Client: The target is a bacterial sulfotransferase domain-containing protein.

Target sequence: MPKPNLIIAGCQKSGTTWLHSCLRKSTHIFGSKIKELNFFNSVDFEKNSESYLGHFPPTEGAQYYMESTPHYFQLPSGRIDTARNIESYLDDPKIIVIFRNPVSRYESAYVHHIMKGRITYRSIIKEFSDENKMLTLGRYAEVLRYWRTIFPDLLVLFHDDLDRDPESLVQNVMNYLNLDNDIEPDDLLFRSNDKIIKADKLDLNWPRMPKLSNDLRKRLVDYYQDDIEELETLTGRDLKHWTK

Starting minibinder: MDEKYEKALISFHRQLKKFGLPYIEAFEYMDDEAEILIEEYGASEEEQAEIWEFMLDLMSVYNLS

Here is the predicted structure of the unmutated complex.
Amino acid sequence: MPKPNLIIAGCQKSGTTWLHSCLRKSTHIFGSKIKELNFFNSVDFEKNSESYLGHFPPTEGAQYYMESTPHYFQLPSGRIDTARNIESYLDDPKIIVIFRNPVSRYESAYVHHIMKGRITYRSIIKEFSDENKMLTLGRYAEVLRYWRTIFPDLLVLFHDDLDRDPESLVQNVMNYLNLDNDIEPDDLLFRSNDKIIKADKLDLNWPRMPKLSNDLRKRLVDYYQDDIEELETLTGRDLKHWTK
Amino acid sequence: MDEKYEKALISFHRQLKKFGLPYIEAFEYMDDEAEILIEEYGASEEEQAEIWEFMLDLMSVYNLS
């Protein structure tokens, strides 16, 4: 069983499932059928090696064996250092992280917890809370600084580009992997050939999608400002539009 | 795949389209719905893969009217 050599390590609520599903359309990339394998982020992770490697059957033409677990991108905590576990177990893997506007990420996480029944539905979100790490998981800069000490060639992507210019984003990844890009543009949009699912009547009891209040949005911008500025320094990316 | 997963995913997909969410935002919430269904019903790894593939099929038609 080959070991994976391509890891999408982060971040939660930031497009890792989309990226995995797009990249595995290349004949050069085998993507695991199960996402979020959660192998490296546990104590004594090597005990699960047989089960983990079972997700990577030898595949003709594959130059990369890929898995995606957005929970990997964290600082060491207790007896778990996920970045070191990856480094020690895999042979020089390619690492990708994708960052999303942390204010938008917070909104998405809040809606997720409403869907889970952990928070009562509200059409306007006003609560500033780190329950379930909703605030903490949007602070990227310290984690990136640490992971780069272990993986200096780590590729940083931005969720902003997934919607605006997915072709260029995917081409950037294929260049990073030193692969010819055999992913068709139509495959990036996931278009069906000639079948259309007929719309039915509304059967959810939500009158609208929950949205951040204007006051909470401003407070979140203030909270993330220093992290975003450090992230601009670390990546060279202009992120001024995240603080508007 | 069990009919309960398909019905839940189809229902939520239609609701997100009705709300007019952009594709990428809707994708994240559909991924959340799939995760919730997997956890709530204790889906096997083979069922998880089937649920994920079905969610991707639904997203392939999200922007079609």
């Amino acid at each position: 069983m080959p070991k994976p050599n391509l890891i999408i390590a982060g971040c939660q609520k930031s497009g890792t499932t989309w990226l995995h599903s797009c990249l595995r359309k290349s004949t050069h990339i085998f993507g695991s059928k199960i996402k979020e394998l959660n192998f490296f982020n546990s104590v004594d992770f090597e005990k699960n090696s047989e089960s983990y490697l079972g997700h990577f059957p030898p595949t003709e033409g594959a130059q990369y064996y890929m898995e995606s677990t957005p929970h990997y991108f964290q600082l060491p905590s207790g007896r778990i250092d996920t970045a070191r576990n990856i480094e020690s177990y895999l042979d020089d893997p390619k690492i990708i992280v994708i960052f999303r506007n942390p204010v938008s990420r917070y909104e998405s996480a809040y809606v997720h917890h409403i869907m889970k029944g952990r928070i009562t539905y509200r059409s306007i979100i006003k609560e500033f809370s780190d329950e379930n790490k909703m605030l903490t998981l949007g602070r990227y800069a310290e984690v990136l600084r640490y992971w780069r000490t272990i993986f200096p060639d780590l590729l940083v992507l931005f969720h902003d580009d997934l919607d605006r210019d997915p072709e260029s984003l995917v081409q950037n990844v294929m260049n990073y992997l030193n692969l010819d890009n055999d992913i068709e543009p139509d495959d990036l949009l996931f278009r069906s050939n000639d079948k259309i699912i007929k719309a039915d009547k509304l059967d959810l009891n939500w009158p609208r999608m929950p949205k951040l209040s204007n006051d909470l949005r401003k407070r979140l911008v203030d909270y993330y400002q220093d992290d975003i500025e450090e992230l601009e320094t670390l990546t060279g990316r202009d992120l001024k539009h995240w603080t508007k | 795949m069990d009919e309960k997963y398909e019905k839940a995913l189809i229902s939520f997909h239609r609701q997100l389209k009705k709300f007019g969410l952009p594709y990428i935002e809707a994708f994240e919430y559909m991924d959340d719905e799939a995760e919730i269904l997997i956890e709530e019903y204790g889906a096997s790894e083979e069922e998880q893969a089937e649920i994920w593939e079905f969610m991707l099929d639904l997203m392939s038609v999200y922007n079609l009217s």

Consultant: All structures and binding outcomes here are computed predictions, not laboratory measurements.

Client: Would E28R, E35R and E39K in the binder help or hurt the interaction?

Consultant: They are predicted to hurt, so the starting design remains our template, the best so far. Binder E28 lies against target K13 and hydrogen-bonds to the G15 backbone, while binder E35 and E39 form salt bridges with target K116. The candidate has no reliable pose. Added positive charge near those lysines may be responsible, but no single replacement can be blamed.

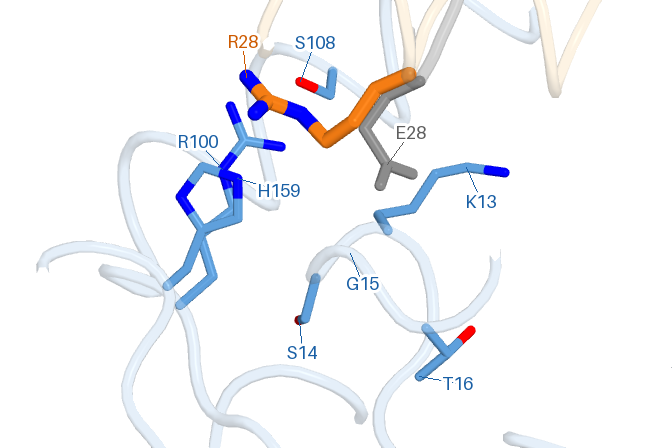
Binder E28R, with the old side chain gray and the new one orange, near target K13, G15 and R100 in blue. Throughout, dashed lines are the polar contacts of just the one model drawn; the text counts only contacts that most of the models share.

Client: What is the expected binding outcome of S60D?

Consultant: Probably unchanged binding, so the template stays. The serine in helix 3 rests on target F190, whereas aspartate only grazes F190, R191 and S192, apparently gaining nothing from its charge.

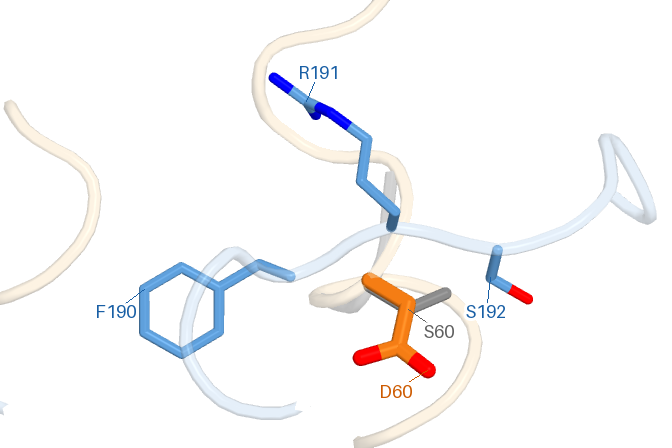
Binder S60D beside target F190, R191 and S192.

Client: In the model, do F19E, Y29H and E45F tighten or loosen the complex?

Consultant: They loosen the modelled complex and are dropped. Binder F19 covers the target loop from W206 to M209, binder Y29 meets target S108, V111 and M209, and binder E45 touches target I34. The new contacts are uncertain, but more polar residues at 19 and 29 may suit those largely nonpolar surfaces poorly.

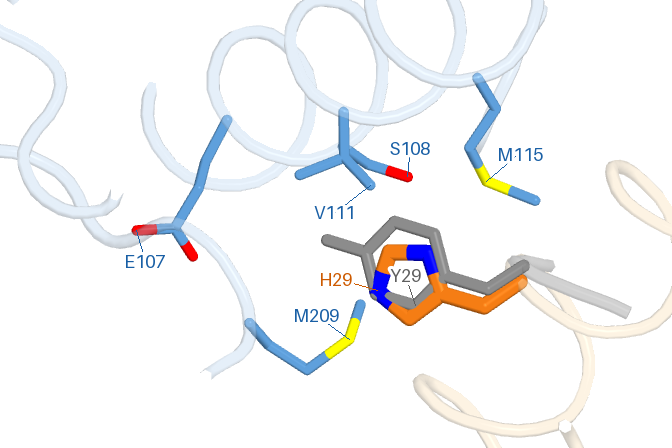
Binder Y29H near target S108, V111 and M209.

Client: Is the interaction likely to be reinforced by R14S and S60A?

Consultant: Yes, it is predicted to be reinforced, and this becomes the template. In helix 1, arginine contacts target D200, while serine just brushes A199 and L202. Alanine at 60 keeps the contact with target F190 and may suit its ring better, though the contacts do not clearly explain the gain.

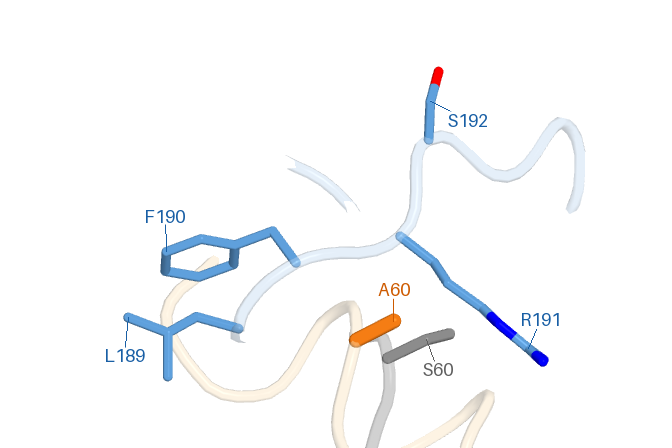
Binder S60A beside target L189, F190 and R191.

Client: Do I24R, E25S, A49T and W52I weaken binding?

Consultant: Yes, predicted binding falls sharply, and the template stands. Binder I24 nestles against target H159, L162 and D163, and binder W52 against target K35; binder E25 and A49 make only glancing contacts. The candidate cannot be placed with confidence. Charging position 24 and removing the ring at 52 are both plausible causes.

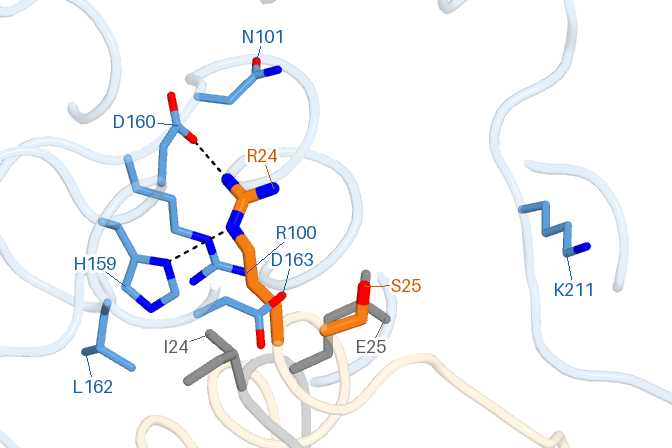
Binder I24R and E25S near target R100, H159, L162 and D163.

Client: Explain briefly how I10T, H13Y, I24M and L64N change binding.

Consultant: They boost predicted binding and all carry forward. Methionine at 24 keeps target L162 and D163 and trades H159 for W18, perhaps because its flexible chain fits against the ring. Binder Y23 also gains target W18 while losing L189. Threonine at 10 keeps target A199 but loses I197, asparagine at 64 skims target S192 and N193, and position 13 has no steady partner either way. The credit belongs to the group.

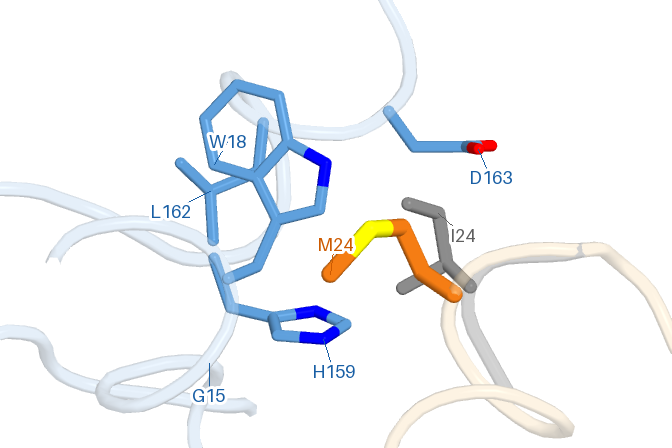
Binder I24M among target W18, H159, L162 and D163.

Client: Would Y23F, E28R, Y29E and E35P help or hurt?

Consultant: They are expected to hurt badly, so none is kept. In the template, binder Y23 leans on target W18 and F190, while binder E28, Y29 and E35 engage target G15, V111 and K116 respectively. No dependable pose emerges. Proline may distort helix 2, and the altered charges may disrupt its hydrogen bonding and packing.

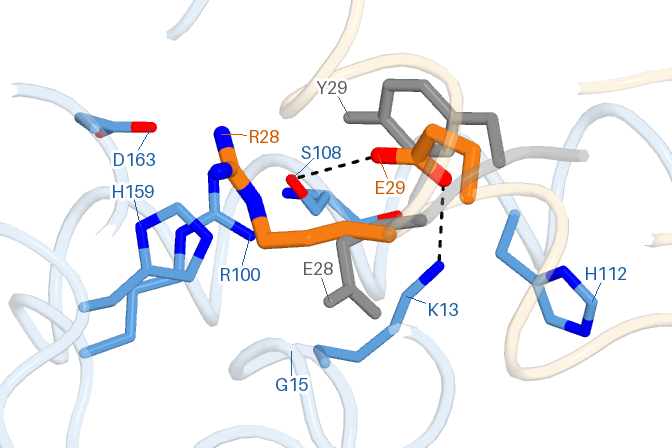
Binder E28R and Y29E near target K13, G15, S108 and H112.

Client: What outcome is expected from W52Y?

Consultant: Probably diminished binding, so the template keeps tryptophan. That side chain spans target T17, H20, R24, K33 and K35, whereas tyrosine retains only T17. Binder D31 also loses its salt bridge to target K35, although binder A60 gains target R191. Tyrosine's polar hydroxyl may fit this site poorly.

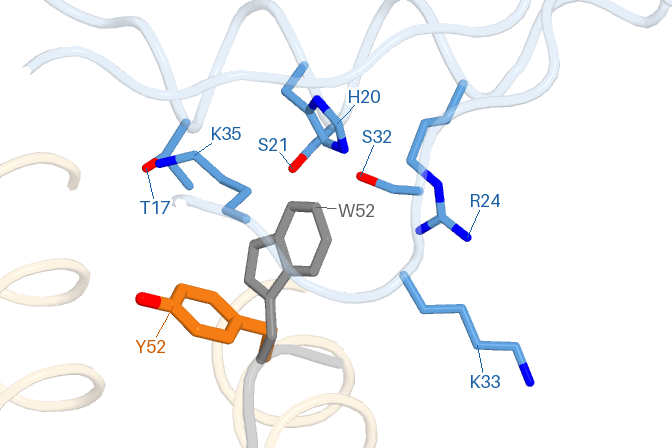
Binder W52Y among target T17, H20, R24 and K35.

Client: Do E33A, E45R and E53L tighten or loosen the modelled complex?

Consultant: They loosen it greatly in the model and are set aside. Binder E53 pairs with target R24, binder E45 rests on target I34, and binder E33 hardly reaches target M115. Leucine cannot keep that salt bridge, which may matter, but the candidate's placement is too uncertain to tell.

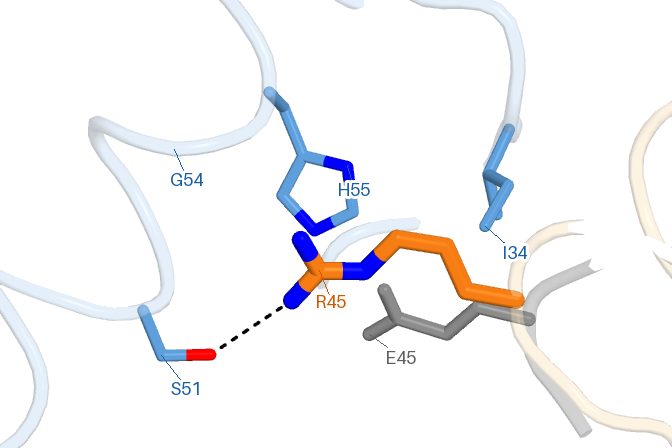
Binder E45R near target I34 and H55.

Client: Is D31S likely to reinforce the interaction?

Consultant: No, it is predicted to undermine it severely, so aspartate stays. Binder D31 hydrogen-bonds to target T17 and forms a salt bridge with target K35, while serine merely touches T17. Those polar bonds apparently outweigh any repulsion from nearby target E36.

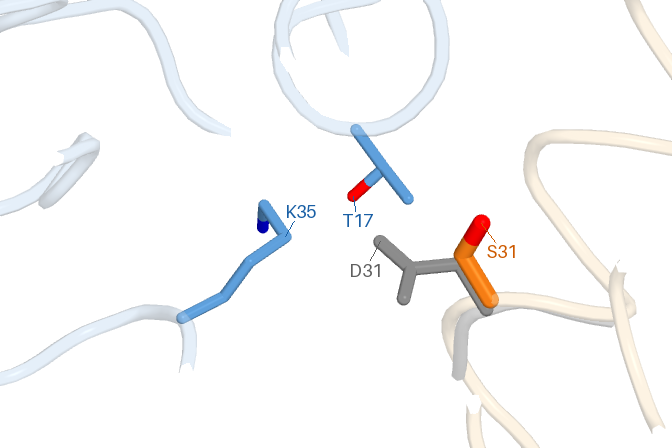
Binder D31S beside target T17 and K35.

Client: Do F19M, E39R and L56E weaken binding?

Consultant: Yes, the computed loss is large, and the template is unchanged. Methionine at 19 keeps only M209 of the target's W206 to M209 loop. Arginine at 39 swaps a salt bridge with target K116 for likely repulsion from K116 and R118. Glutamate at 56 adds a hydrogen bond to its neighbour, target S21, and pairs with target R24, but binder E53 loses that same pairing. Binder L16 also leaves target M209.

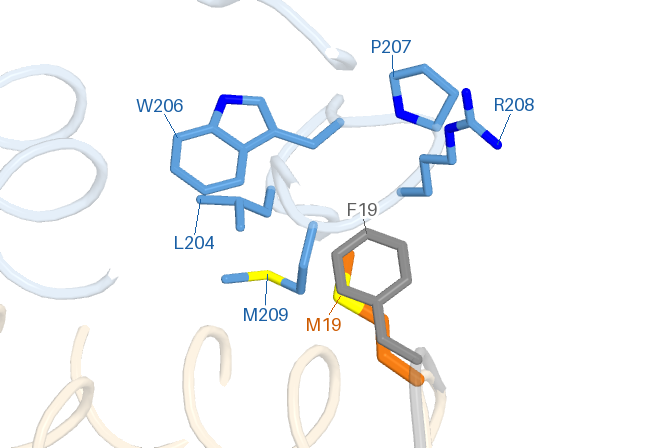
Binder F19M beside target W206, P207, R208 and M209.

Client: How do Q15F, G42N and W52F change binding?

Consultant: They boost modelled binding, giving a new template. Glutamine at 15 meets only target L204, while phenylalanine adds L202, W206 and M209, plausibly burying more nonpolar surface. Phenylalanine at 52 holds target T17, R24 and K35, less than tryptophan but more than tyrosine. Position 42 stays without a stable contact. Elsewhere, binder Y13 gains target I197 and binder F19 loses target W206. Q15F looks the likeliest contributor, but is not tested alone.

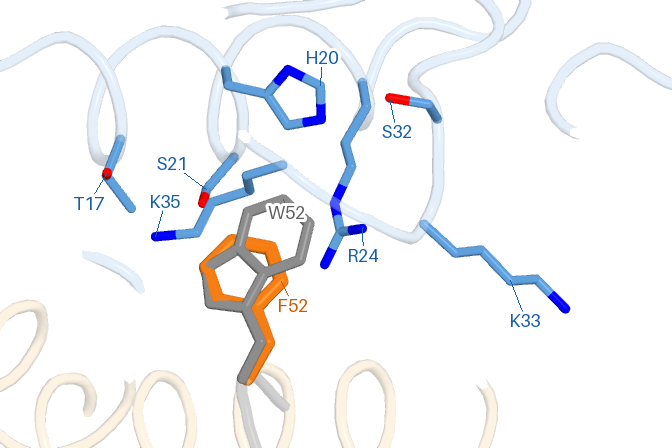
Binder W52F among target T17, R24 and K35.

Client: Would E35K help or hurt?

Consultant: It is predicted to help, and joins the template. Binder E35 pairs with target K116 but sits close to the acidic target E36. Lysine pairs with E36 instead, seemingly turning repulsion into attraction, and binder S11 gains target D203. So the earlier loss with E35R in a group does not rule out positive charge here.

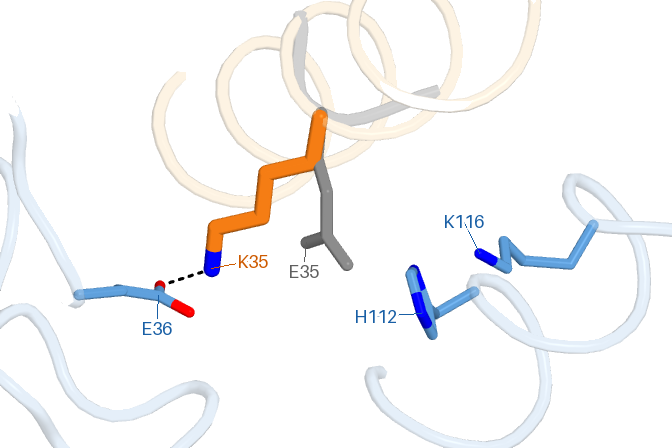
Binder E35K near target E36, H112 and K116.

Client: What is the expected outcome of L21V, M24E and E28D?

Consultant: Probably much diminished binding, so they are discarded. Glutamate at 24 loses target W18 and L162 and brings like charge close to target D163. The shorter aspartate at 28 leaves target K13 and G15 for bonds with R100 and H159, which apparently do not compensate. Position 21 still touches target M209.

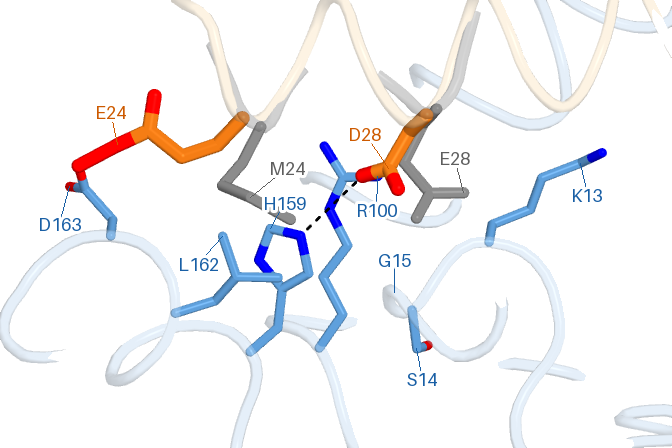
Binder E28D and M24E near target K13, R100, H159 and D163.

Client: In the model, does V61T tighten or loosen the complex?

Consultant: It loosens the modelled complex greatly, so valine stays. Binder V61 sits against target K195 and I197, while the similarly sized threonine scarcely reaches K195. Binder Y13 also loses target I197, and binder S11 shifts from target D203 to D200. A hydroxyl replacing a methyl may unsettle this hydrophobic cluster.

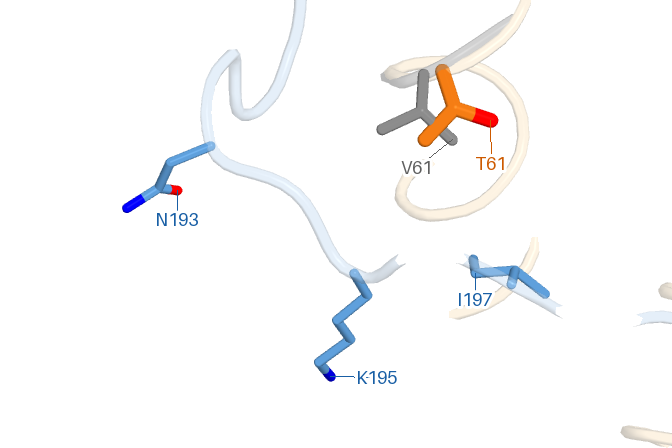
Binder V61T beside target N193, K195 and I197.

Client: Which candidate is best overall?

Consultant: The template that adds E35K to I10T, H13Y, R14S, Q15F, I24M, G42N, W52F, S60A and L64N. It is predicted to bind far better than the start, with a confidently modelled interface.

Its sequence: MDEKYEKALTSFYSFLKKFGLPYMEAFEYMDDEAKILIEEYNASEEEQAEIFEFMLDLMAVYNNS

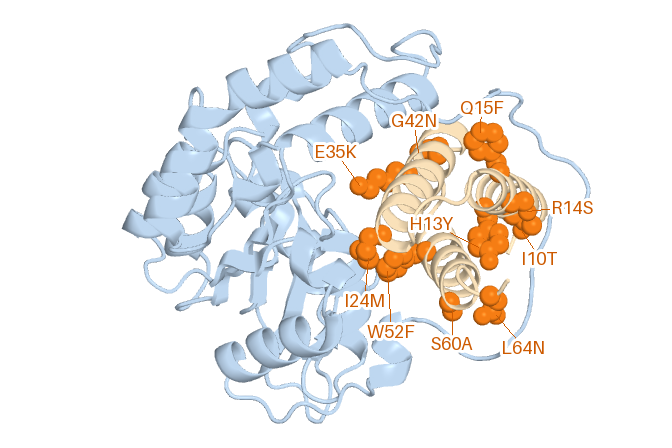
The whole final complex, with the target pale blue, the binder pale orange and side chains that differ from the start as orange spheres.

Client: What does this target want from a binder?

Consultant: From single replacements, the predictions favor binder D31 hydrogen-bonded to target T17, binder K35 facing target E36, and nonpolar binder V61 against target I197. They disfavor serine at 31, tyrosine at 52 and threonine at 61.

Grouped replacements give less certain guidance. They favor phenylalanines at binder 15 and 19 on the target's L204 to M209 loop, methionine at 24 against target W18 and L162, tyrosine at 29 on target V111, and phenylalanine or tryptophan at 52. They also favor keeping binder E28, E39 and E53 opposite target K13, K116 and R24 respectively, and avoiding charge at binder 19, 24 and 29.